A nanobody on the iron-transport protein FeoA: a walk through its interface, one candidate at a time

The target was Fe2+ transport system protein A (FeoA) from the bacterium Hydrogenophilus thermoluteolus, a small protein associated with ferrous iron uptake; the sequence used may be one domain of it. The binder was a nanobody, a single antibody domain that contacts its target mainly through three loops, CDR1, CDR2 and CDR3. No experiment was done: the structures are models, and so is every judgement about binding. Both chains are numbered sequentially from their first residue.

Target sequence: MIAVTQTHRSVEPSVEQTTQPLWQLAQGASAILAAIEGSDAERLRLLHLGFLPGRRVRMAHHRANHCVVQVGCSRYALAKAVADRIQVVILAGGNEERQ

Starting binder sequence: QVQLVESGGGLVQAGGTLKLSCAASGSISNLFSMAWYRQAPGKQRELVASIYIAGVKLYADSVKGRFTISKDNAENTLYLRMNSLKPEDTAVYYCKATILGGHPLPGYWGQGTQVTVSS

The predicted pose of the binder on its target:
């Protein structure tokens, strides 16, 4: 319901941030991990490997039925089904300040 | 829901410095990212800089080396320090926050603060 009294723009929900499956990330590209779909057990396993929201993930190798991604200093081989359940935000512009 | 209040805009000469602030309040325990966008008259709103919960920072190429994004977690305040300002940086600057918990992720905008750079 839209309030008939003017709402302050600072309190309105605004443009949502779109995400996409990690599988769709092109080789060499980077993204920020946003969410992991699936059962609690599946999500917990990936969290323990270091797939934490807000972390950078880079697509190192993209193959027909699996990919290799880098998170921090580690590389992980993921089946397509796993990479499809990981939602990421693509880094626009491609530039990142080095930490 | 999230409330964002920008401040620190104004009129400055080319080459000058400004520091923008964005105070965040409300349901922010699940914060994913905060960002500065800007919109010049007649142009599309564009990303200036962003900071993510794990500390990753991004800058648009046009501001890299001149602008610095930072966040004070104790005060939940986002900053943009703008050095070496140019007339082409003139725009309304908007704070955006995105929180975890959906697909797509919920996002919120502030009302904006005007920055005007005179030559």
């Amino acid at each position: 319901m839209i309030a008939v009294t003017q709402t302050h723009r600072s309190v309105e929900p605004s443009v949502e941030q779109t995400t996409q499956p990690l599988w769709q990330l092109a080789q060499g590209a980077s993204a920020i991990l946003a969410a992991i779909e699936g059962s609690d057990a599946e999500r917990l396993r990936l969290l323990h490997l270091g797939f934490l929201p807000g972390r950078r993930v880079r697509m190192a190798h993209h193959r027909a039925n699996h990919c290799v991604v880098q998170v921090g200093c580690s590389r992980y081989a993921l089946a397509k089904a796993v990479a499809d359940r990981i939602q990421v935000v693509i880094l626009a512009g491609g530039n990142e300040e080095r930490q | 829901q999230v409330q964002l209040v920008e401040s620190g805009g104004g009129l400055v000469q080319a080459g000058g410095t400004l520091k923008l602030s964005c105070a965040a309040s409300g349901s922010i325990s699940n914060l994913f990212s905060m960002a500065w966008y800007r919109q010049a008259p007649g142009k599309q709103r564009e990303l200036v800089a962003s900071i993510y919960i794990a500390g990753v920072k991004l800058y648009a190429d046009s501001v890299k080396g001149r602008f610095t994004i930072s966040k004070d977690n104790a005060e939940n305040t986002l900053y943009l320090r703008m050095n070496s300002l140019k007339p082409e940086d003139t725009a309304v600057y908007y704070c955006k926050a995105t929180i975890l918990g959906g697909h797509p992720l919920p996002g919120y905008w502030g009302q904006g603060t005007q920055v005007t750079v005179s030559s």

The binding site combined a greasy strand surface (I32, L33, A34 and nearby V89 and L91) with a more polar loop running from about E12 to T19. P53, G54 and R55 formed another edge. In the starting model, binder F32 in CDR1 packed against I32, L33, A34 and V89 of the target. CDR2 lay over I32, G54, R55 and the L91 region, while CDR3 ran along the E12–T19 loop. Each candidate below changed one or two binder residues of the best design so far, called the current lead.

The first candidate carried Y52→I in CDR2 and Y108→V near the end of CDR3. Its predicted binding strength seemed far lower than the lead's, so the start remained the lead. Y52 had packed on target I32 and Y108 on target P13. The model found no trustworthy placement for the variant, so its new contacts cannot be read. Both mutations removed an aromatic ring, which may have mattered, but the two effects cannot be separated.

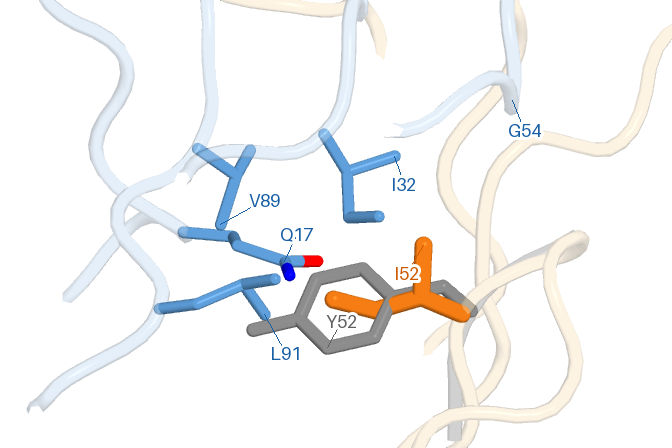
Close-up of Y52→I, with the old side chain in gray, the new one in orange, and target residues Q17, I32, G54, V89 and L91 in blue. Here and below, any dashes link polar atoms that lie close in one sampled model; a bond that most other predictions lack is treated as absent in the text.

After I53→Q in CDR2 and L105→Y in CDR3, the predicted affinity for the target was much lower, and the lead was kept. I53 had only grazed target P53 and G54. L105 had done more, pairing backbone to backbone with Q17 and packing on T19. Again the variant had no reliable pose. Tyrosine is bulkier than leucine and may have fitted poorly, though I53→Q could equally be to blame.

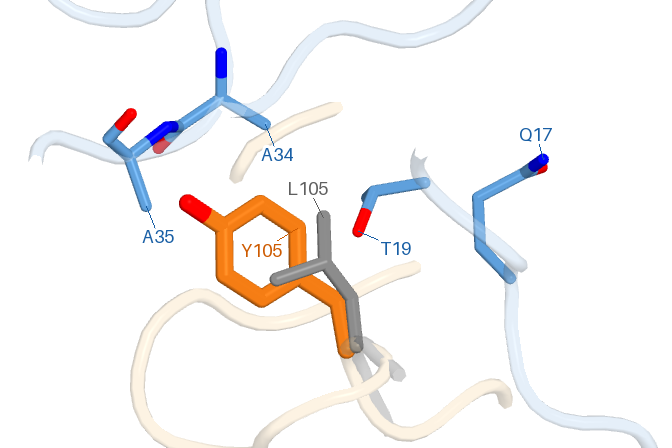
Close-up of L105→Y, laid onto the earlier design's pose, with target residues Q17, T19, A34 and A35.

With H103→R and P104→R, neighbors in CDR3, the binder was predicted to show a gain in affinity over the running best, and it became the current lead. H103 had packed on target Q87, and P104 on E16. R103 kept the Q87 contact, formed a salt bridge with E37 and hydrogen-bonded through its backbone to T19. R104 formed a salt bridge with E16 and also packed on T18. The binder shifted, losing the F32–L33 contact and hydrogen bonds from K57 to E97 and D61 to N95. Two positive charges facing two acidic residues probably helped, but the pair was tested only together.

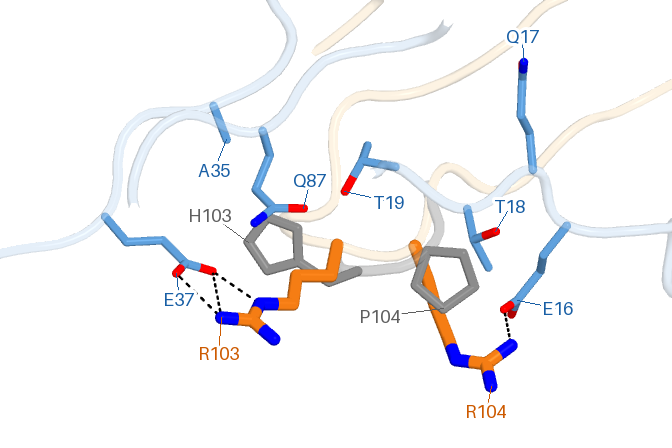
Close-up of H103→R and P104→R, with target residues E16, Q17, T18, T19, A35, E37 and Q87.

L105→F in CDR3 was expected to lower affinity for the target by a large margin, so the lead stood. F105 kept everything L105 had, namely the backbone pairing with Q17 and the packing on Q17 and T19, and added contact with A34. K57 even regained its backbone bond to E97. The contacts therefore do not explain the drop; the larger, flat ring may simply fit less well than leucine.

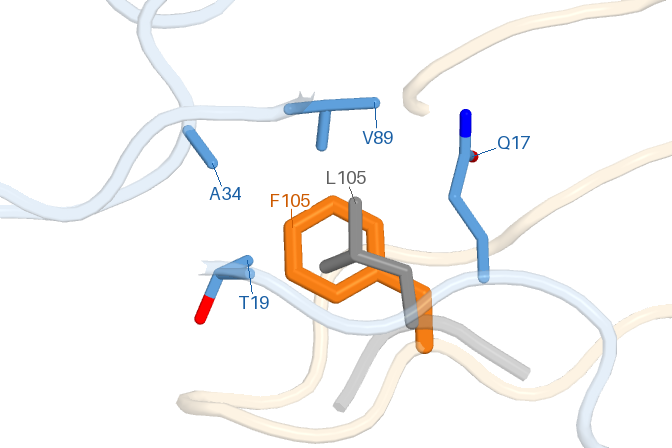
Close-up of L105→F, with target residues Q17, T19, A34 and V89.

Binding strength for the variant with Y52→H and Y108→N was predicted to be lower than for the running best, and the lead was unchanged. Y52 had packed on target I32 and G54; H52 kept only I32. At position 108, a light touch on S14 became a light touch on V15. K96 gained packing on V15, and L105 on A34. Histidine is smaller and more polar than tyrosine, which may suit this greasy patch less, but the second mutation leaves that unproven.

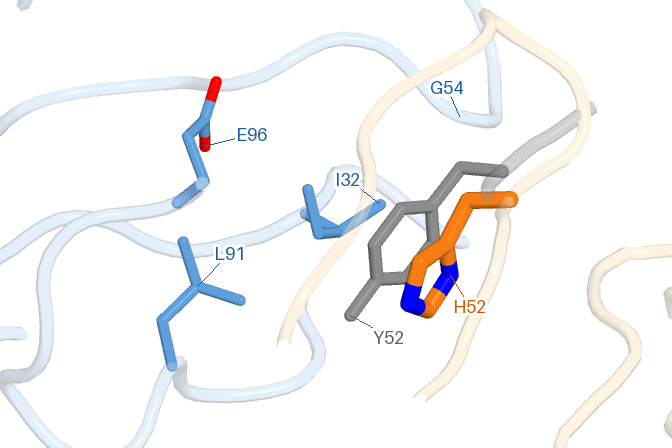
Close-up of Y52→H, with target residues I32, G54, L91 and E96.

After I53→E in CDR2 and R104→G in CDR3, predicted affinity was far lower, and the lead was kept. I53 had sat lightly near target P53 and G54, while R104 had held its salt bridge to E16 and packed on T18. The model could not place this variant with confidence. Glycine has no side chain to reach E16, a likely handicap, but the new glutamate may have contributed as much.

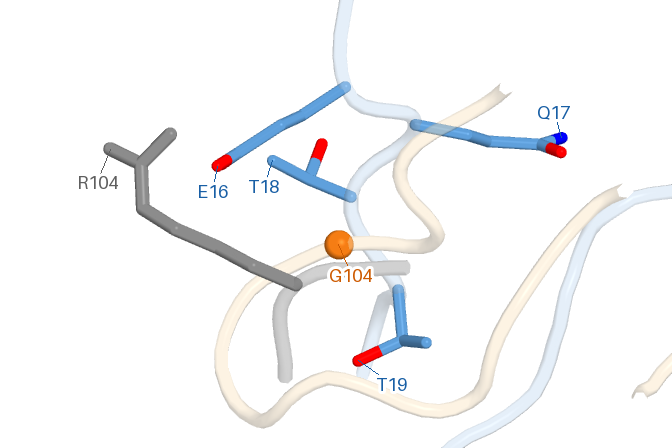
Close-up of R104→G, laid onto the earlier design's pose, with target residues E16, Q17, T18 and T19.

With Y59→H, at the far end of CDR2, the binder was predicted to show parity in affinity with the running best, which stayed in place. Y59 had only brushed target E97, and H59 made no lasting contact. With so little there to begin with, there was probably little to lose.

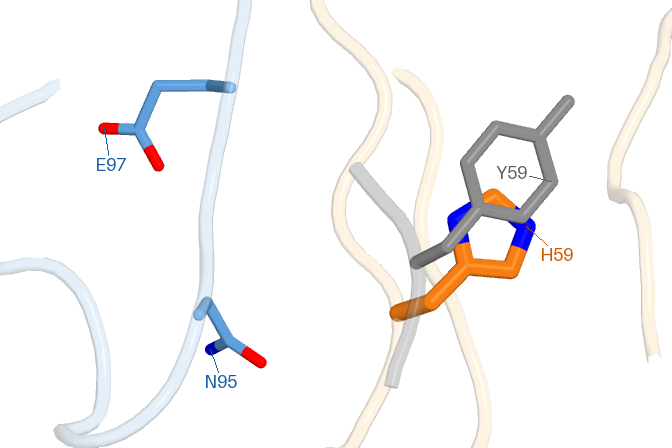
Close-up of Y59→H, with target residues N95 and E97.

R103→N in CDR3 was expected to lower affinity for the target, and the lead was retained. N103 still packed on Q87 but lost the salt bridge to E37 and the backbone hydrogen bonds to T19. As this was the only mutation, the drop belongs to position 103. Asparagine carries no charge to offer E37, which is a likely part of the reason.

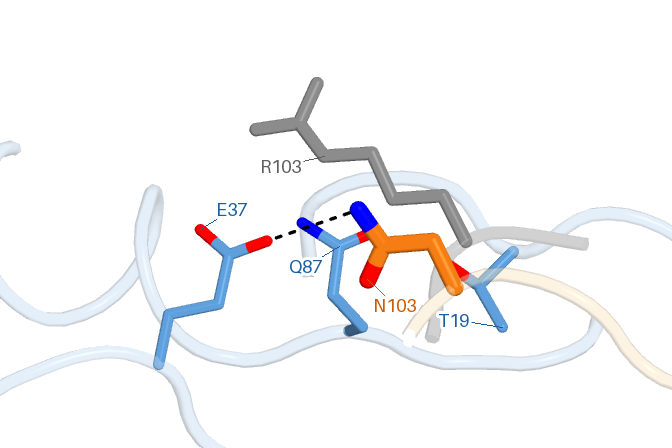
Close-up of R103→N, with target residues T19, E37 and Q87.

Binding strength for the variant with T98→S and R104→L, both in CDR3, was predicted to be about level with the running best, so the lead did not change. S98 lost a faint contact with target Q17. L104 could not keep the salt bridge to E16 and only skimmed Q17 and T18. Elsewhere, F32 regained L33, L105 reached V89 and P106 reached P13, while L100 lost P53. These new greasy contacts may have offset the lost charge pair.

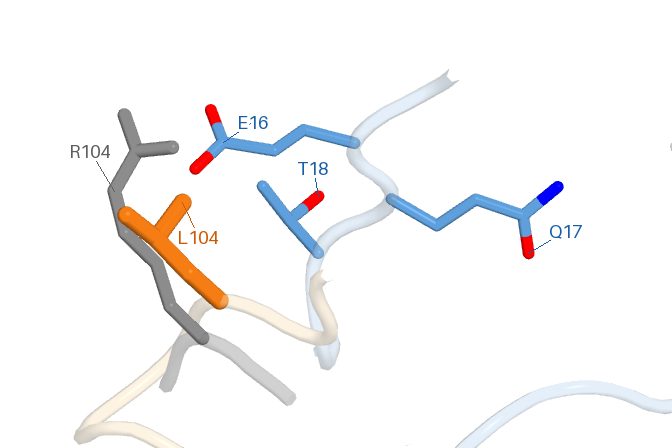
Close-up of R104→L, with target residues E16, Q17 and T18.

After Y59→W in CDR2 and T98→P in CDR3, predicted affinity was far lower, and the lead remained. Both original residues had touched the target only faintly, Y59 at E97 and T98 at Q17, so lost contacts do not account for the result. The variant had no dependable pose. Proline is rigid and may have disturbed the loop, but nothing here separates it from the tryptophan.

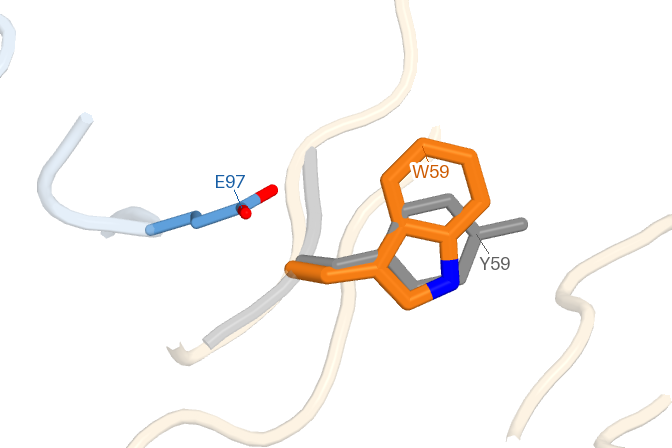
Close-up of Y59→W, laid onto the earlier design's pose, with target residue E97.

With Y108→R as its only mutation, the binder was predicted to show about the same affinity as the running best, and the lead was kept. The light touch on target S14 became one on V15, and K96 gained packing on V15. Y108 had so little contact that even a change from aromatic to charged probably disturbed little.

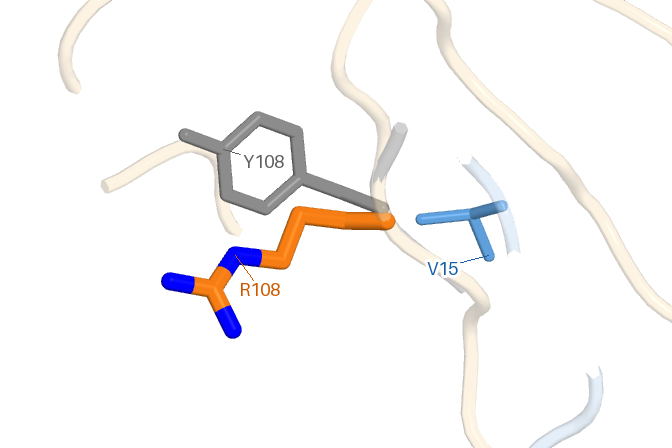
Close-up of Y108→R, with the old binder laid onto the new pose and target residue V15.

F32→Y in CDR1 together with Y52→A in CDR2 was expected to lower affinity for the target severely, and the lead stood. F32 had packed on target I32, A34 and V89, and Y52 on I32 and G54. No credible pose emerged. Alanine removes nearly all of the tyrosine side chain, and the new tyrosine brings a polar hydroxyl to a greasy surface; either could have hurt.

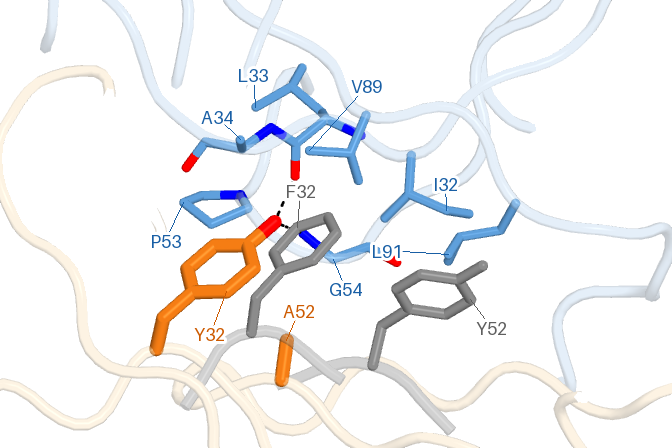
Close-up of F32→Y and Y52→A, with target residues I32, L33, A34, P53, G54, V89 and L91.

Binding strength for the variant with L100→E and R103→Q, both in CDR3, was predicted to be far lower than for the running best, which was kept. L100 had packed on target A34 and P53; E100 held neither. Q103 kept the backbone bonds to T19 but lost the salt bridge to E37 and the packing on Q87. Glutamine is uncharged, so it cannot replace arginine opposite E37, yet the share owed to each mutation is unknown.

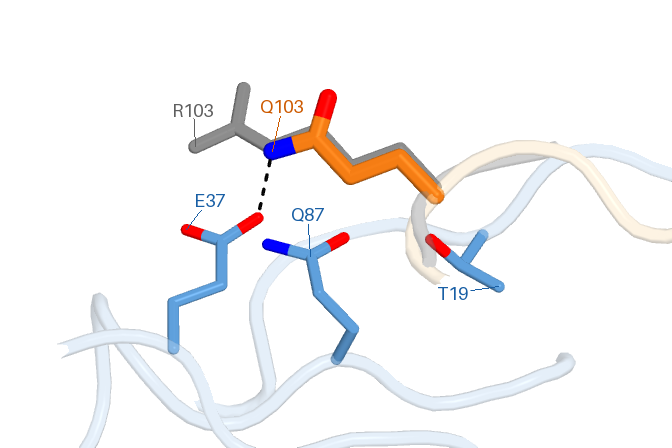
Close-up of R103→Q, with target residues T19, E37 and Q87.

After Y52→F in CDR2 and L100→P in CDR3, predicted affinity was lower, and the lead was unchanged. F52 packed on target I32 and G54 just as Y52 had. P100 lost L100's contacts with A34 and P53. F32 moved, gaining L33 and P53 but losing V89. The visible loss lay at position 100, where proline is smaller and stiffer, but a role for the missing tyrosine hydroxyl cannot be excluded.

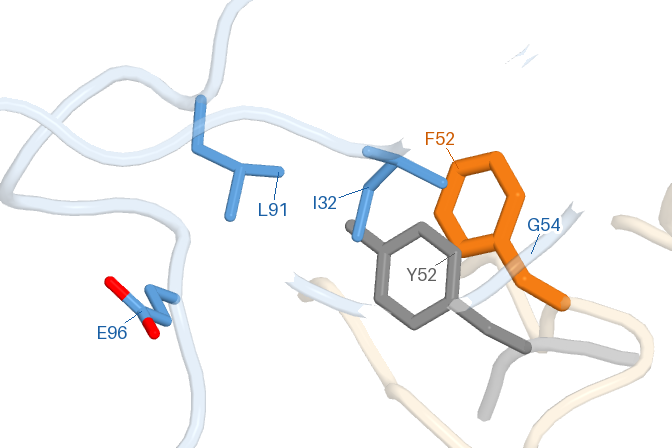
Close-up of Y52→F, with target residues I32, G54, L91 and E96.

With A54→N in CDR2 and G102→S in CDR3, the binder was predicted to show a large loss in affinity relative to the running best, and the lead stayed. Binder A54 had packed closely on target G54 and R55, and G102 had lightly touched T19 and A35. The variant could not be placed reliably. Both mutations added bulk, which may not have fitted, but they were not tested separately.

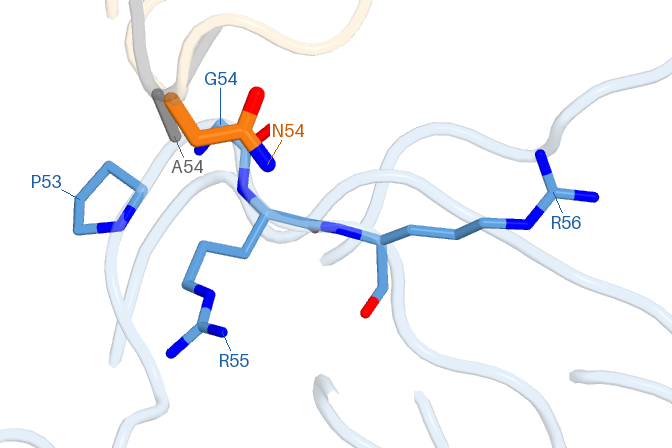
Close-up of A54→N, laid onto the earlier design's pose, with target residues P53, G54, R55 and R56.

L100→Q in CDR3 was expected to raise affinity for the target, and this candidate became the current lead. L100 had packed on target A34 and P53; Q100 kept only P53, and the binder shifted slightly in its modelled position. Fewer listed contacts came with a better prediction, so the contacts do not explain the gain. As the only mutation, though, L100→Q can be credited with it.

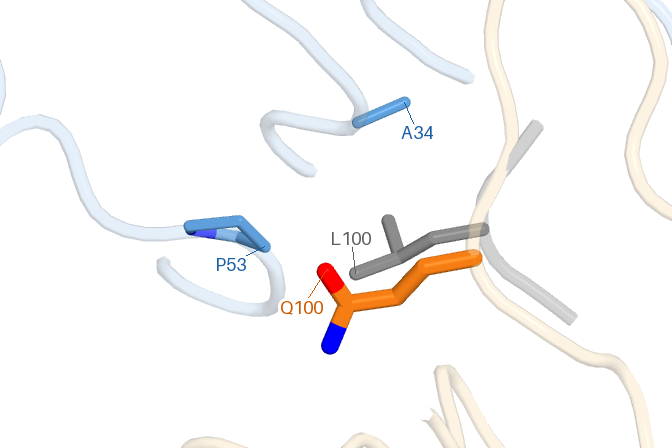
Close-up of L100→Q, with target residues A34 and P53.

Binding strength for the variant with L58→D in CDR2 and Y108→F in CDR3 was predicted to be higher than for the running best, and it took over as the lead. D58 still packed on target L91, and its side chain gained a hydrogen bond to the backbone of A92. F108 lost only a faint touch on S10. K96 gained a side-chain hydrogen bond to the backbone of V15. The polar aspartate probably benefited from its new bond, but the two mutations came together.

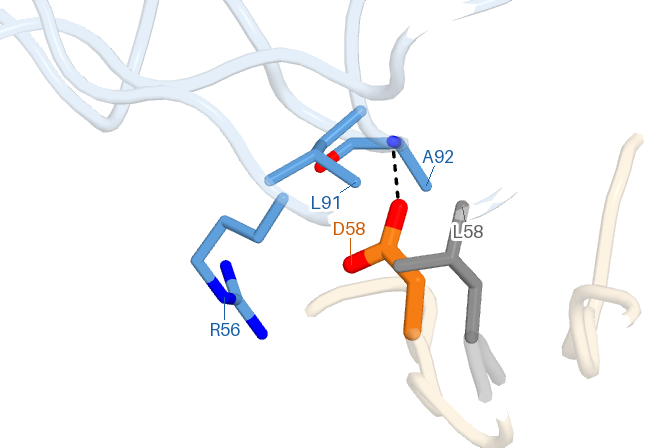
Close-up of L58→D, with target residues R56, L91 and A92.

After L105→T and P106→Y in CDR3, predicted affinity was far lower, and the lead was kept. T105 exchanged its packing on target Q17 and T19 for a side-chain hydrogen bond to the backbone of Q17. Y106 merely brushed E16. Q100 gained A34, but F32 lost L33, D58 lost L91 and K96 lost its bond to V15. Threonine is smaller and less greasy than leucine, a plausible weakness, though P106→Y may share the blame.

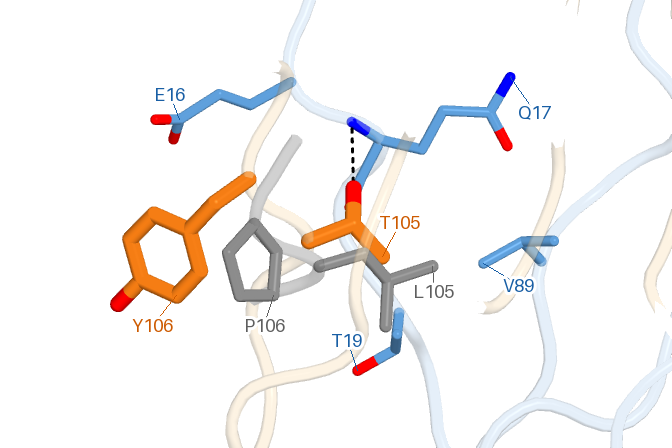
Close-up of L105→T and P106→Y, with target residues E16, Q17, T19 and V89.

G101→F with L105→Y, both in CDR3, was expected to lower affinity for the target greatly, and the lead held. F101 lost G101's slight contact with target A34 and A35. Y105 packed on Q17, A34 and A35 and hydrogen-bonded to Q17 and A35, yet F32 lost L33, K96 lost its bond to V15, and R103 lost its backbone pairing with T19. Two bulky rings may have crowded the loop, whatever they gained locally.

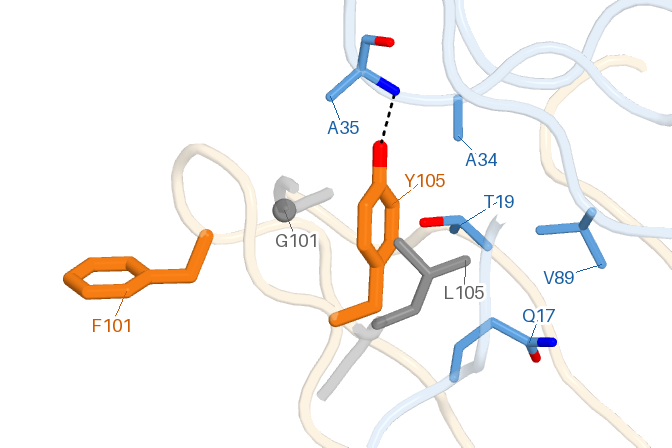
Close-up of L105→Y and G101→F, with target residues Q17, T19, A34, A35 and V89.

That was the last candidate. The best design overall was therefore the one carrying L58→D, L100→Q, H103→R, P104→R and Y108→F. Its binding is predicted to be far stronger than the start's, though the model is only moderately sure of the interface.

Final binder sequence: QVQLVESGGGLVQAGGTLKLSCAASGSISNLFSMAWYRQAPGKQRELVASIYIAGVKDYADSVKGRFTISKDNAENTLYLRMNSLKPEDTAVYYCKATIQGGRRLPGFWGQGTQVTVSS

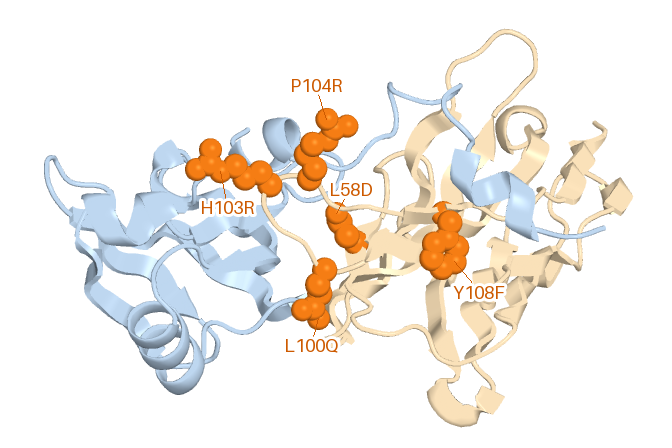
The whole final complex, with the target in pale blue, the binder in pale orange, and the side chains that differ from the start as orange spheres.

Taken together, the predictions favor a binder that covers the target's greasy strand and also answers the charged and polar groups around it. For I32, L33, A34 and V89, they favor an aromatic residue at binder position 32, with tyrosine at 52 beside it. Every candidate that changed Y52 was predicted to be weaker, but always alongside another mutation, so that advice is tentative. Small A54 fits against G54 and R55, and the one candidate that enlarged it fared badly, again in company.

In CDR3, the clearest preference is arginine at 103, facing E37 and Q87 and bonding through its backbone to T19; asparagine alone weakened the prediction. Leucine at 105, against Q17 and T19, is also favored. Phenylalanine alone was much worse, and tyrosine and threonine failed in combinations. Glutamine at 100, near P53, is preferred to leucine, while glutamate and proline there appeared only in weaker pairs. Arginine at 104 can meet E16, but leucine, paired with T98→S, did about as well, so that charge looks helpful rather than essential.

At the edges, aspartate at 58 is a promising partner for L91 and the backbone of A92, though it was never tested alone. Positions 59 and 108 tolerated single changes and seem to matter less. What the predictions advise against is extra bulk at 105, loss of the positive charge at 103, and judging a mutation by its number of contacts alone: L105→F added contacts and was predicted to bind far worse, while L100→Q gave one up and was predicted to bind better.